A tryptophan in a loop near the C-terminus was the most distinctive residue of this site, on a resolvase/invertase-type recombinase catalytic domain-containing protein from Nocardia. The binder was a nanobody, and both chains are numbered sequentially as shown, without an antibody numbering scheme. Every structure and every statement about binding here came from computation, and none from experiment.

Target: MTFLALGYLRTDVSRQQREWDEARIRSLARRLGYDLADTIACDADDPVQVQRLMETVHELDVEAVIVPTADHFDEHTVPAELIKVTDVITVAPEQTFARWSTGALPRHD

Starting nanobody: EVQLLESGGGLVQAGDSLRLSCAASGRTDSIYATGWFRQAPGKEREFVAAINRPGGSTYYADSVKGRFTISRDNAKNTVYLQMNSLKPEDTAIYYCAADLGGSGGYLDGEDAYNYWGQGTQVTVSS

Backbone model:
Amino acid sequence: MTFLALGYLRTDVSRQQREWDEARIRSLARRLGYDLADTIACDADDPVQVQRLMETVHELDVEAVIVPTADHFDEHTVPAELIKVTDVITVAPEQTFARWSTGALPRHD
Amino acid sequence: EVQLLESGGGLVQAGDSLRLSCAASGRTDSIYATGWFRQAPGKEREFVAAINRPGGSTYYADSVKGRFTISRDNAKNTVYLQMNSLKPEDTAIYYCAADLGGSGGYLDGEDAYNYWGQGTQVTVSS
Repeated sequence: MTFLALGYLRTDVSRQQREWDEARIRSLARRLGYDLADTIACDADDPVQVQRLMETVHELDVEAVIVPTADHFDEHTVPAELIKVTDVITVAPEQTFARWSTGALPRHD
Repeated sequence: EVQLLESGGGLVQAGDSLRLSCAASGRTDSIYATGWFRQAPGKEREFVAAINRPGGSTYYADSVKGRFTISRDNAKNTVYLQMNSLKPEDTAIYYCAADLGGSGGYLDGEDAYNYWGQGTQVTVSS
């Protein structure tokens, strides 16, 4: 059985490095044992960025969302509402934010 | 279908260590995460620790952080819970559970876990 992941990035954050960011998402997914279903790209003007991401997570039943950095989210922070529905993994630094009842991990490594 | 079997429980004194094992059989390649929960007499079952299969990330309840360590031996399809500096309040039946993914539940919540072991008793005397 393979576990699905979904890539996510903001084009206004990746800018000229978008292909690099997509490549590092694919590389991390493969190394961690996910099958990468797609990478969703949003721009700064998208009014429902995280909501659209959450809808796609549900539709595809993915186990994790992989992003280049937390800078791709508002306030440079992985959204609590997203962690409540899927694991979130950043590439740099490499971190996993597991699905948690409060939307945040307990403070410890 | 997954079957889980806990072992390693027993009676120990406060300050002692104990290692629990959770041996998995069946569709073990379908397990996304393995968790440990415990239930003390008269209390609700509570989250203790979990390990995600991808990446091997580990997670702990605040009450056991720094004392308990969860680990996995993929060759044996077994997850371990090393319990150090045991306290009388750690007395409980300890259950392992497997999350096969797609459930949408939280890693620290019972609803994420599709299969459960029978439990193993840990008793810590003062």

That tryptophan, target W100, lay against the binder's framework F47 and CDR3 residues Y106 and D108. Binder Y106 also reached target K84, R99 and S101, while D108 hydrogen-bonded to both the side chain and backbone of S101. Target R99 formed a salt bridge with binder D99 and backbone hydrogen bonds with binder G105 and L107. The backbone of binder G102 bonded to target E63.

From CDR1, Y32 rested on target F3, Y34, E63 and D87, hydrogen-bonding to Y34 and D87. From CDR2, N52 bonded to target D87, P54 lay on target F3 and Y34, and Y59 met target A98. All mutations below were in the binder, and each round was compared with the working design, the best one up to that point.

Round 1 combined Y59F in CDR2 with D99R in CDR3, and predicted binding was greatly improved. Without its hydroxyl, the ring at 59 extended its contacts from target A98 to T96 and H108, and binder S57 gained a hydrogen bond to T96. D99R replaced a salt bridge with an arginine close to the like-charged target R99, and the backbone bond from binder G105 disappeared. Better ring packing may have outweighed those apparent costs, but the mutations were not separated. Both entered the working design.

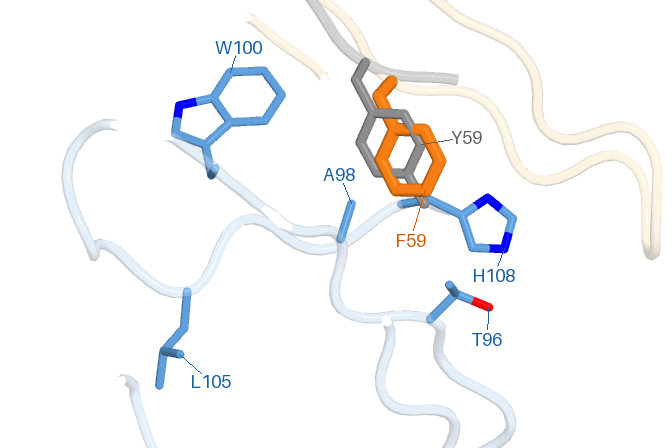
Y59F beside target T96, A98, W100 and H108, with the old side chain in gray, the new one in orange and target residues in blue. Here and below, any dashes link polar atoms that lie close in one sampled model; a bond that most other predictions lack is treated as absent in the text.

Round 2 paired D29L in CDR1 with F59L, and the variant was predicted to bind much worse. No reliable placement emerged for it, so its contacts could not be read. D29 had only grazed target M1 and F3, whereas F59 had covered target T96, A98 and H108. Losing that broad ring was a plausible cause, though unproven. Neither mutation was kept.

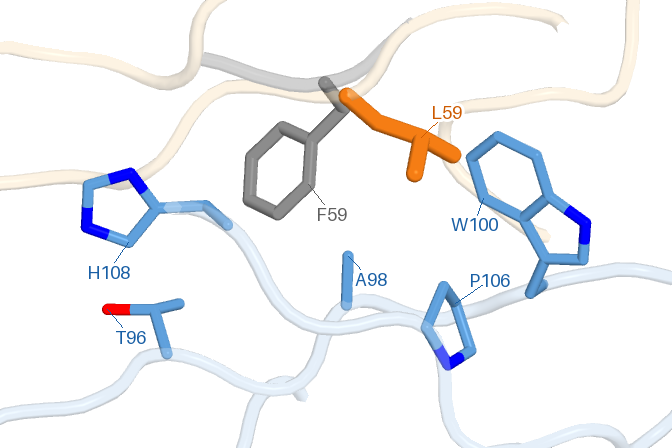
F59L near target T96, A98, W100 and H108, with the variant laid onto the earlier design's pose.

In round 3, the CDR3 mutations G102A and L107I were expected to hurt. A102 retained the backbone bond to target E63 and added contact with E63, T86 and D87. I107 retained the backbone pairing with target R99 and lay on A98 and W100. Binder F59 gained target W100 but lost H108, and binder Y106 left target K84. A methyl group beside carboxylates, or a beta-branched residue in the paired backbone, may have fitted awkwardly. The working design stood.

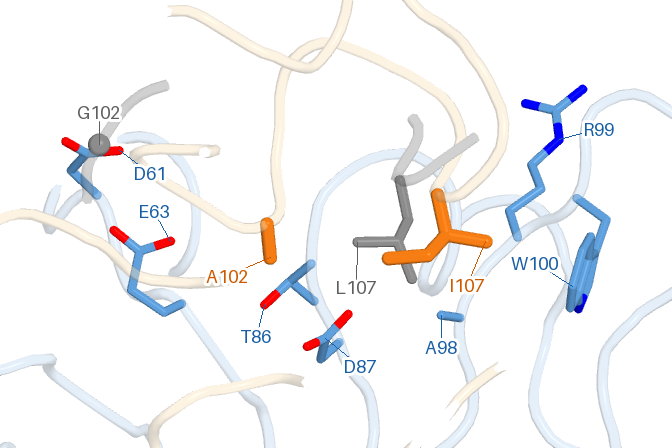
G102A and L107I among target E63, T86, D87, A98, R99 and W100.

Round 4 made the single CDR3 mutation G104N, which was predicted to stabilize the complex. Neither residue held a steady contact with the target, yet binder F59 now reached target W100 and binder D108 gained a hydrogen bond to it. The effect was presumably indirect, perhaps because replacing a flexible glycine settled the loop around the tryptophan. N104 was carried forward.

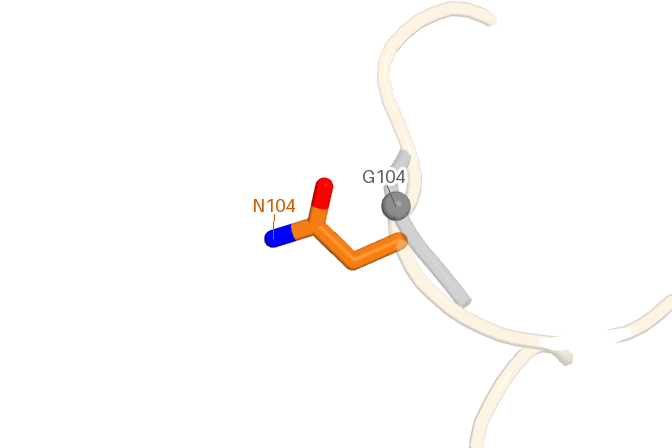
G104N, with no target residue close enough to be drawn.

With S57P in CDR2 and S103R in CDR3, round 5 left predicted binding essentially unchanged. Proline gave up the serine's hydrogen bond to target T96 but still sat against it, and position 103 only brushed target R99 before and after. Unless opposing effects cancelled, that hydrogen bond was dispensable. The pair was not adopted.

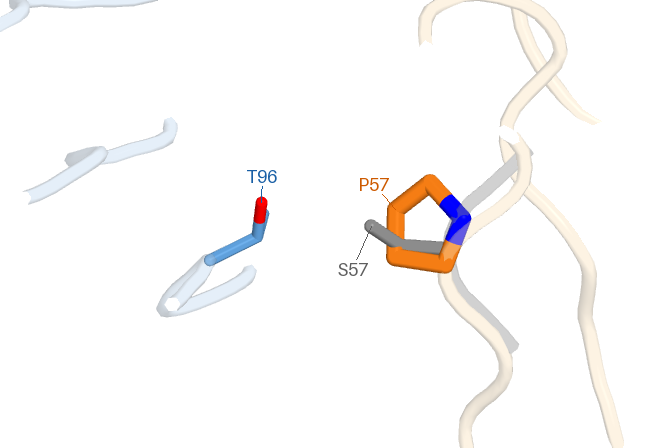
S57P next to target T96.

Y106N, alone in round 6, was predicted to bind worse. The asparagine still met target R99, W100 and S101 but no longer reached K84. A tyrosine ring can lie along the aliphatic stems of lysine and arginine, and the short polar amide probably covered too little of that surface. Tyrosine stayed.

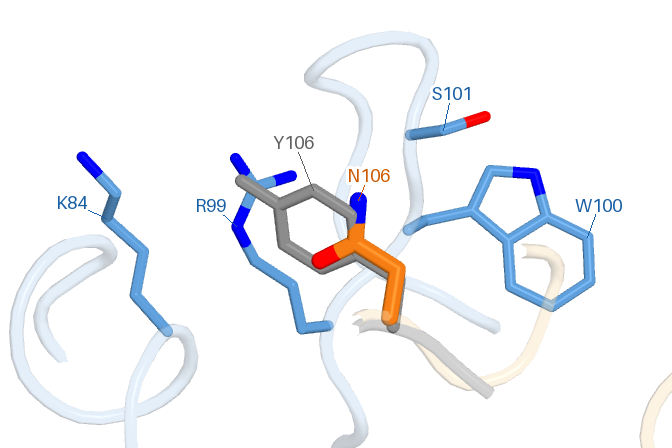
Y106N with target K84, R99, W100 and S101.

Round 7 introduced D108W, and predicted binding was sharply reduced. The aspartate had hydrogen-bonded to target W100 and to the side chain and backbone of S101. Tryptophan lost all of these bonds, lying instead against target W100, L105 and P106. Nearby, binder Y106 lost target K84 and S101, and binder L107 lost target A98. New nonpolar contact evidently could not replace a small hydrogen-bond acceptor, and the mutation was dropped.

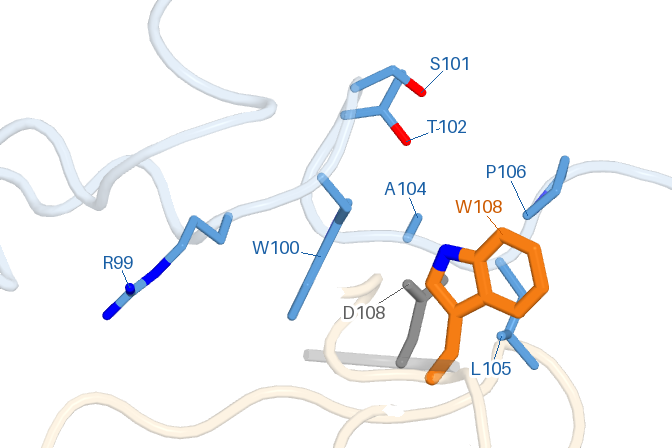
D108W beside target W100, S101, L105 and P106.

Round 8 put I31F in CDR1 together with S103R, a pair expected to hurt. Position 31 stayed at the fringe of target F3, and R103 only skimmed target E63 and R99, so the contacts did not explain the decline. The neutral result with S103R in round 5 cast some suspicion on I31F, but neither was tested alone. Both were discarded.

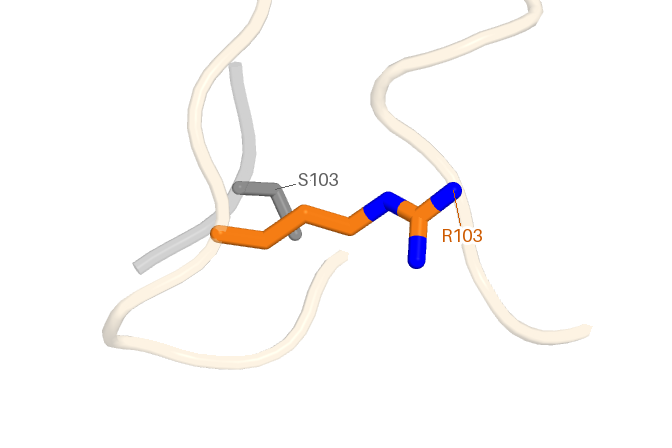
S103R, with no target residue near enough to appear.

The mutations of round 9, T58Y in CDR2 and L107Y, were predicted to destabilize the complex. Y107 preserved the backbone pairing with target R99 and the contacts with A98 and W100, and it added a hydrogen bond to target D87. Y58 lost the threonine's faint contact with target D109. Meanwhile binder S57 no longer packed against target T96, and binder D108 lost its bond to target W100. The bulkier residues may have disturbed their neighbours more than the new bond repaid. Neither was retained.

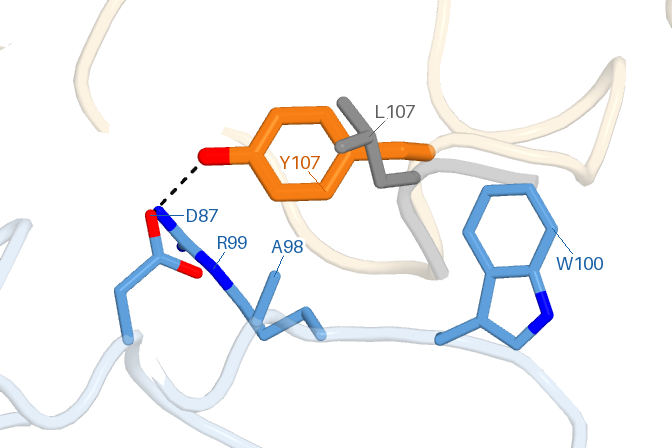
L107Y among target D87, A98, R99 and W100.

Round 10 tried N52K in CDR2 with G102F, and the result was predicted to bind far worse. The variant could not be placed on the target with confidence. Previously, N52 had bonded to target D87 and the G102 backbone to target E63. A phenyl ring might not fit where glycine approached so closely, and a long lysine might also crowd the interface despite the nearby acid. The cause remained open, and both were rejected.

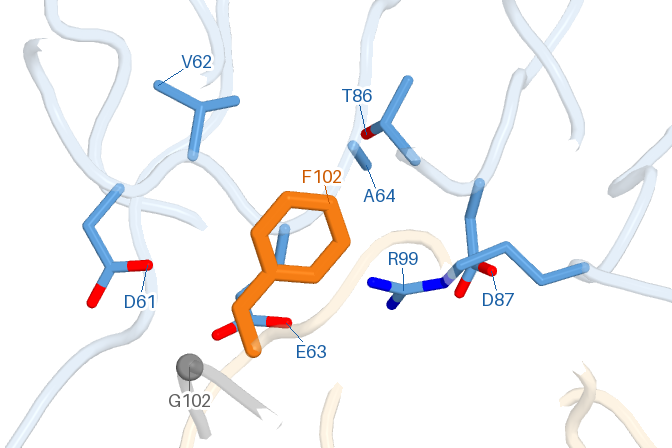
G102F near target D61, E63, T86 and D87, with the variant superimposed on the earlier design's pose.

D108I, in round 11, was expected to hurt badly. Isoleucine touched target W100 but could not hydrogen-bond to it or to S101. Binder Y106 again lost target S101, and binder L107 lost target A98. Since a much smaller hydrophobic residue than tryptophan also fared poorly, lost polar bonding seemed a likelier explanation than bulk alone. Aspartate remained.

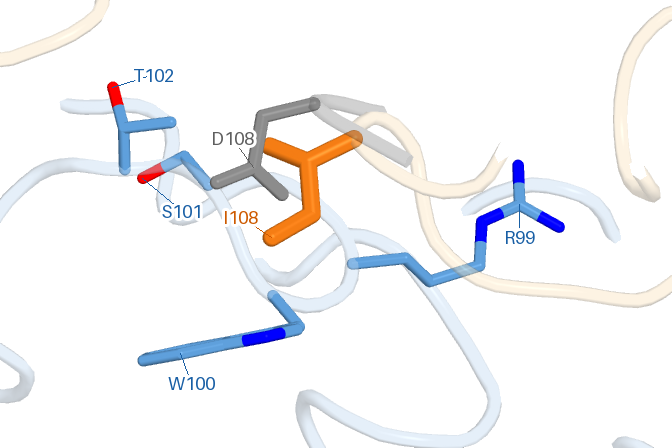
D108I beside target R99, W100 and S101.

For Y32G and Y106V in round 12, predicted binding was greatly reduced. Glycine removed the hydrogen bonds to target Y34 and D87 and nearly all the packing, leaving a trace of contact with F3. Valine, like asparagine earlier, fell short of target K84. Binder S103 gained a backbone bond to target R99, but binder F59 lost target T96 and binder L107 lost target A98. The larger decline than with Y106N suggested that Y32 mattered too, without isolating it. Both tyrosines were kept.

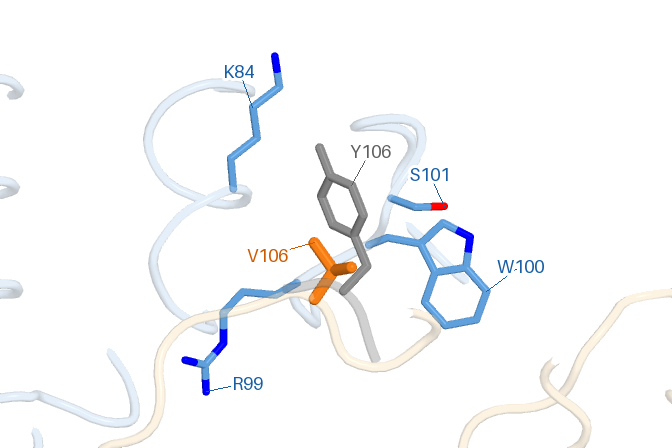
Y106V with target K84, R99, W100 and S101.

Round 13 joined P54V in CDR2 to D108Q, which together were predicted to destabilize the complex severely. V54 added target L32 and G33 to the proline's contacts with F3 and Y34. Q108 still bonded to target S101 but lost the bonds to its backbone and to W100. Binder L107 came away from target A98 and W100, and binder F59 from target T96. Even a polar replacement seemed unable to reproduce the aspartate's reach and charge, although P54V may have contributed. The pair was set aside.

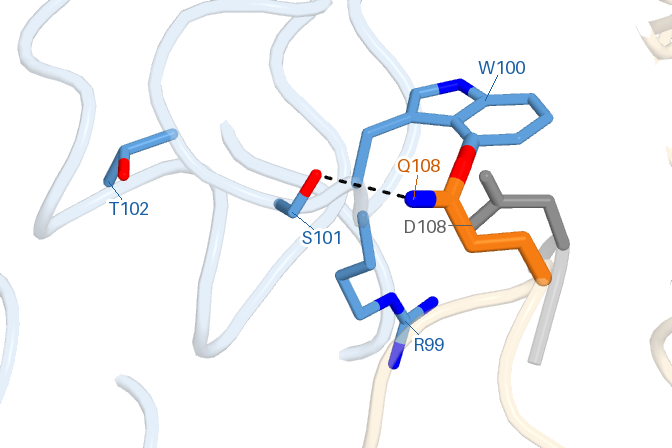
D108Q beside target R99, W100 and S101.

In round 14, S57D by itself was predicted to bind much worse. Aspartate kept the serine's hydrogen bond and packing with target T96, and binder P54 even gained target L32, so the contacts offered no explanation. One possibility was the cost of partly burying a carboxylate, which would fit the tolerance of uncharged proline here. The working design did not change.

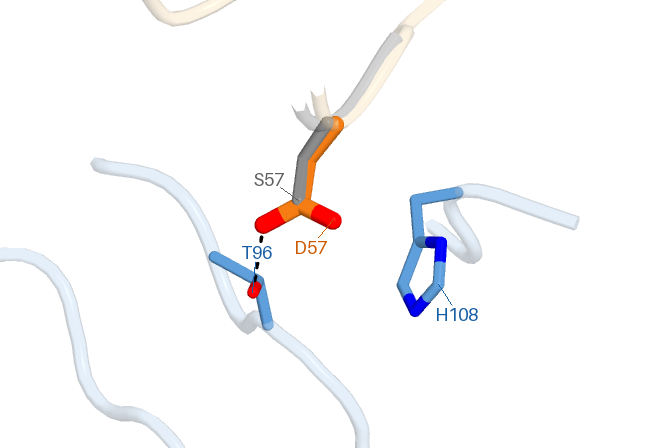
S57D near target T96 and H108.

Round 15 brought T58K and the CDR3 mutation G101N, with predicted binding about the same. K58 only grazed target H108 and D109. N101 rested on target F3, where glycine had made marginal contact with F3 and E63. Both positions appeared peripheral, and neither mutation was taken forward.

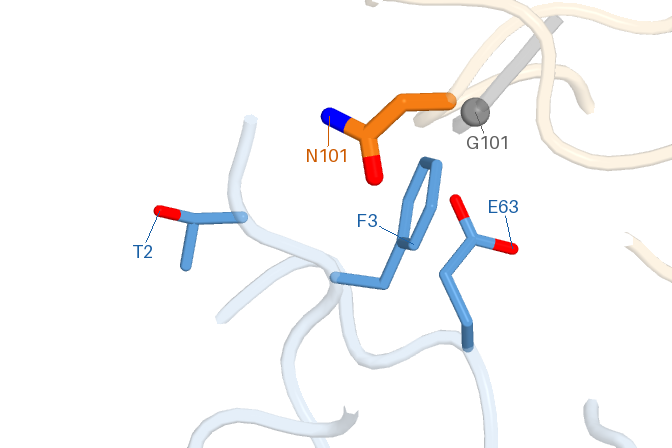
G101N near target T2, F3 and E63.

N52I and S57P, combined in round 16, were expected to help. Isoleucine gave up the hydrogen bond to target D87 and sat loosely among target Y34, D87, T96 and A98. Proline again rested on target T96 without bonding to it, and binder F59 gained target P106. A less polar, more rigid CDR2 may have suited this partly nonpolar surface. The neutral showing of S57P in round 5 pointed toward N52I, but it had a different partner there, so the credit belonged to the pair. Both joined the working design.

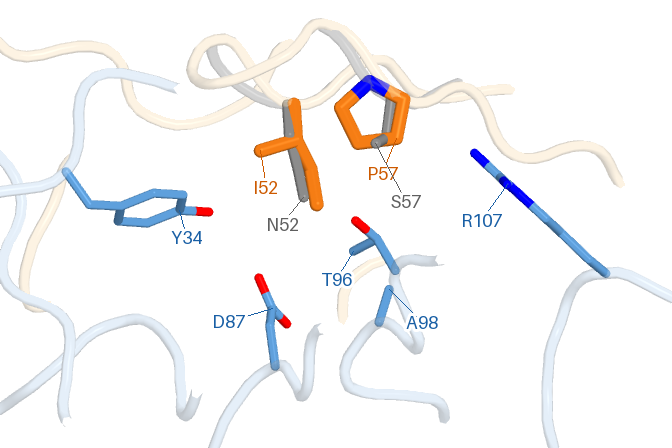
N52I and S57P facing target Y34, D87, T96 and A98.

Round 17 combined the reversion R99D with G102N, and predicted binding was steeply reduced. The binder shifted on the target, and D99 did not recover its original salt bridge with target R99. N102 lacked the glycine's backbone bond to target E63, and binder D108 lost its bond to target W100. Neither new residue made steady contact. Every variant replacing G102 had declined, but always with a second mutation, so the value of binder R99 stayed unresolved. Both mutations were dropped.

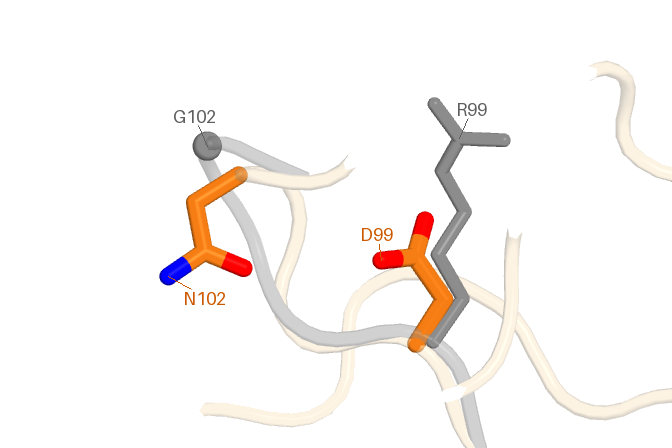
R99D and G102N, with the old binder laid onto the new pose and no target residue close enough to be drawn.

The best design overall came from round 16 and carried N52I, S57P, Y59F, D99R and G104N. It was predicted to bind far better than the starting nanobody, with a confidently modelled interface. There, binder F59 lay against target T96, A98, W100, P106 and R107, and binder G55 made a backbone hydrogen bond with target L32.

Final nanobody: EVQLLESGGGLVQAGDSLRLSCAASGRTDSIYATGWFRQAPGKEREFVAAIIRPGGPTFYADSVKGRFTISRDNAKNTVYLQMNSLKPEDTAIYYCAARLGGSNGYLDGEDAYNYWGQGTQVTVSS

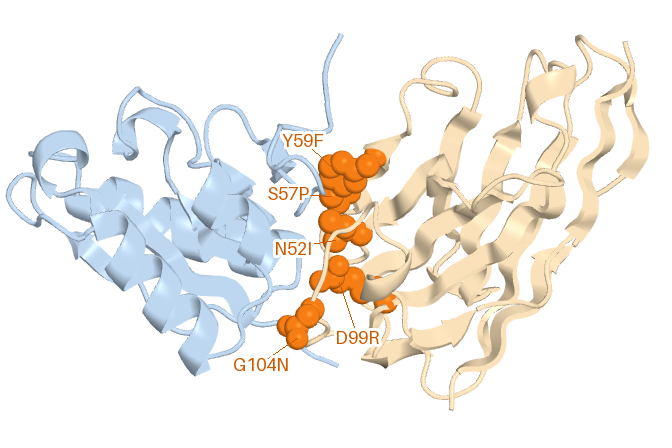
The whole final complex, with the target in pale blue, the binder in pale orange and side chains that differ from the start as orange spheres.

The predictions favored a binder that surrounded target W100 with both nonpolar packing and precise hydrogen bonds. The clearest requirements were aspartate at binder 108, bonding to target W100 and S101, and tyrosine at 106, long enough to reach target K84. With less certain attribution, they favored phenylalanine at 59, leucine at 107 with its backbone paired to target R99, glycine at 102 beside target E63, and tyrosine at 32 against target F3, Y34 and D87. Binder F47 and P54 supplied further packing. Asparagine at 104 was expected to help indirectly, as was the nonpolar pairing of I52 and P57, and arginine at 99 was at least tolerated despite the neighbouring like charge.

The predictions argued against replacing binder D108, shortening Y106 or placing an acid at 57, and more tentatively against any side chain at 102. Added contacts were a poor guide, since several variants gained them and were still predicted to bind worse, often while the binder's hold on target K84 or the A98 to S101 loop loosened.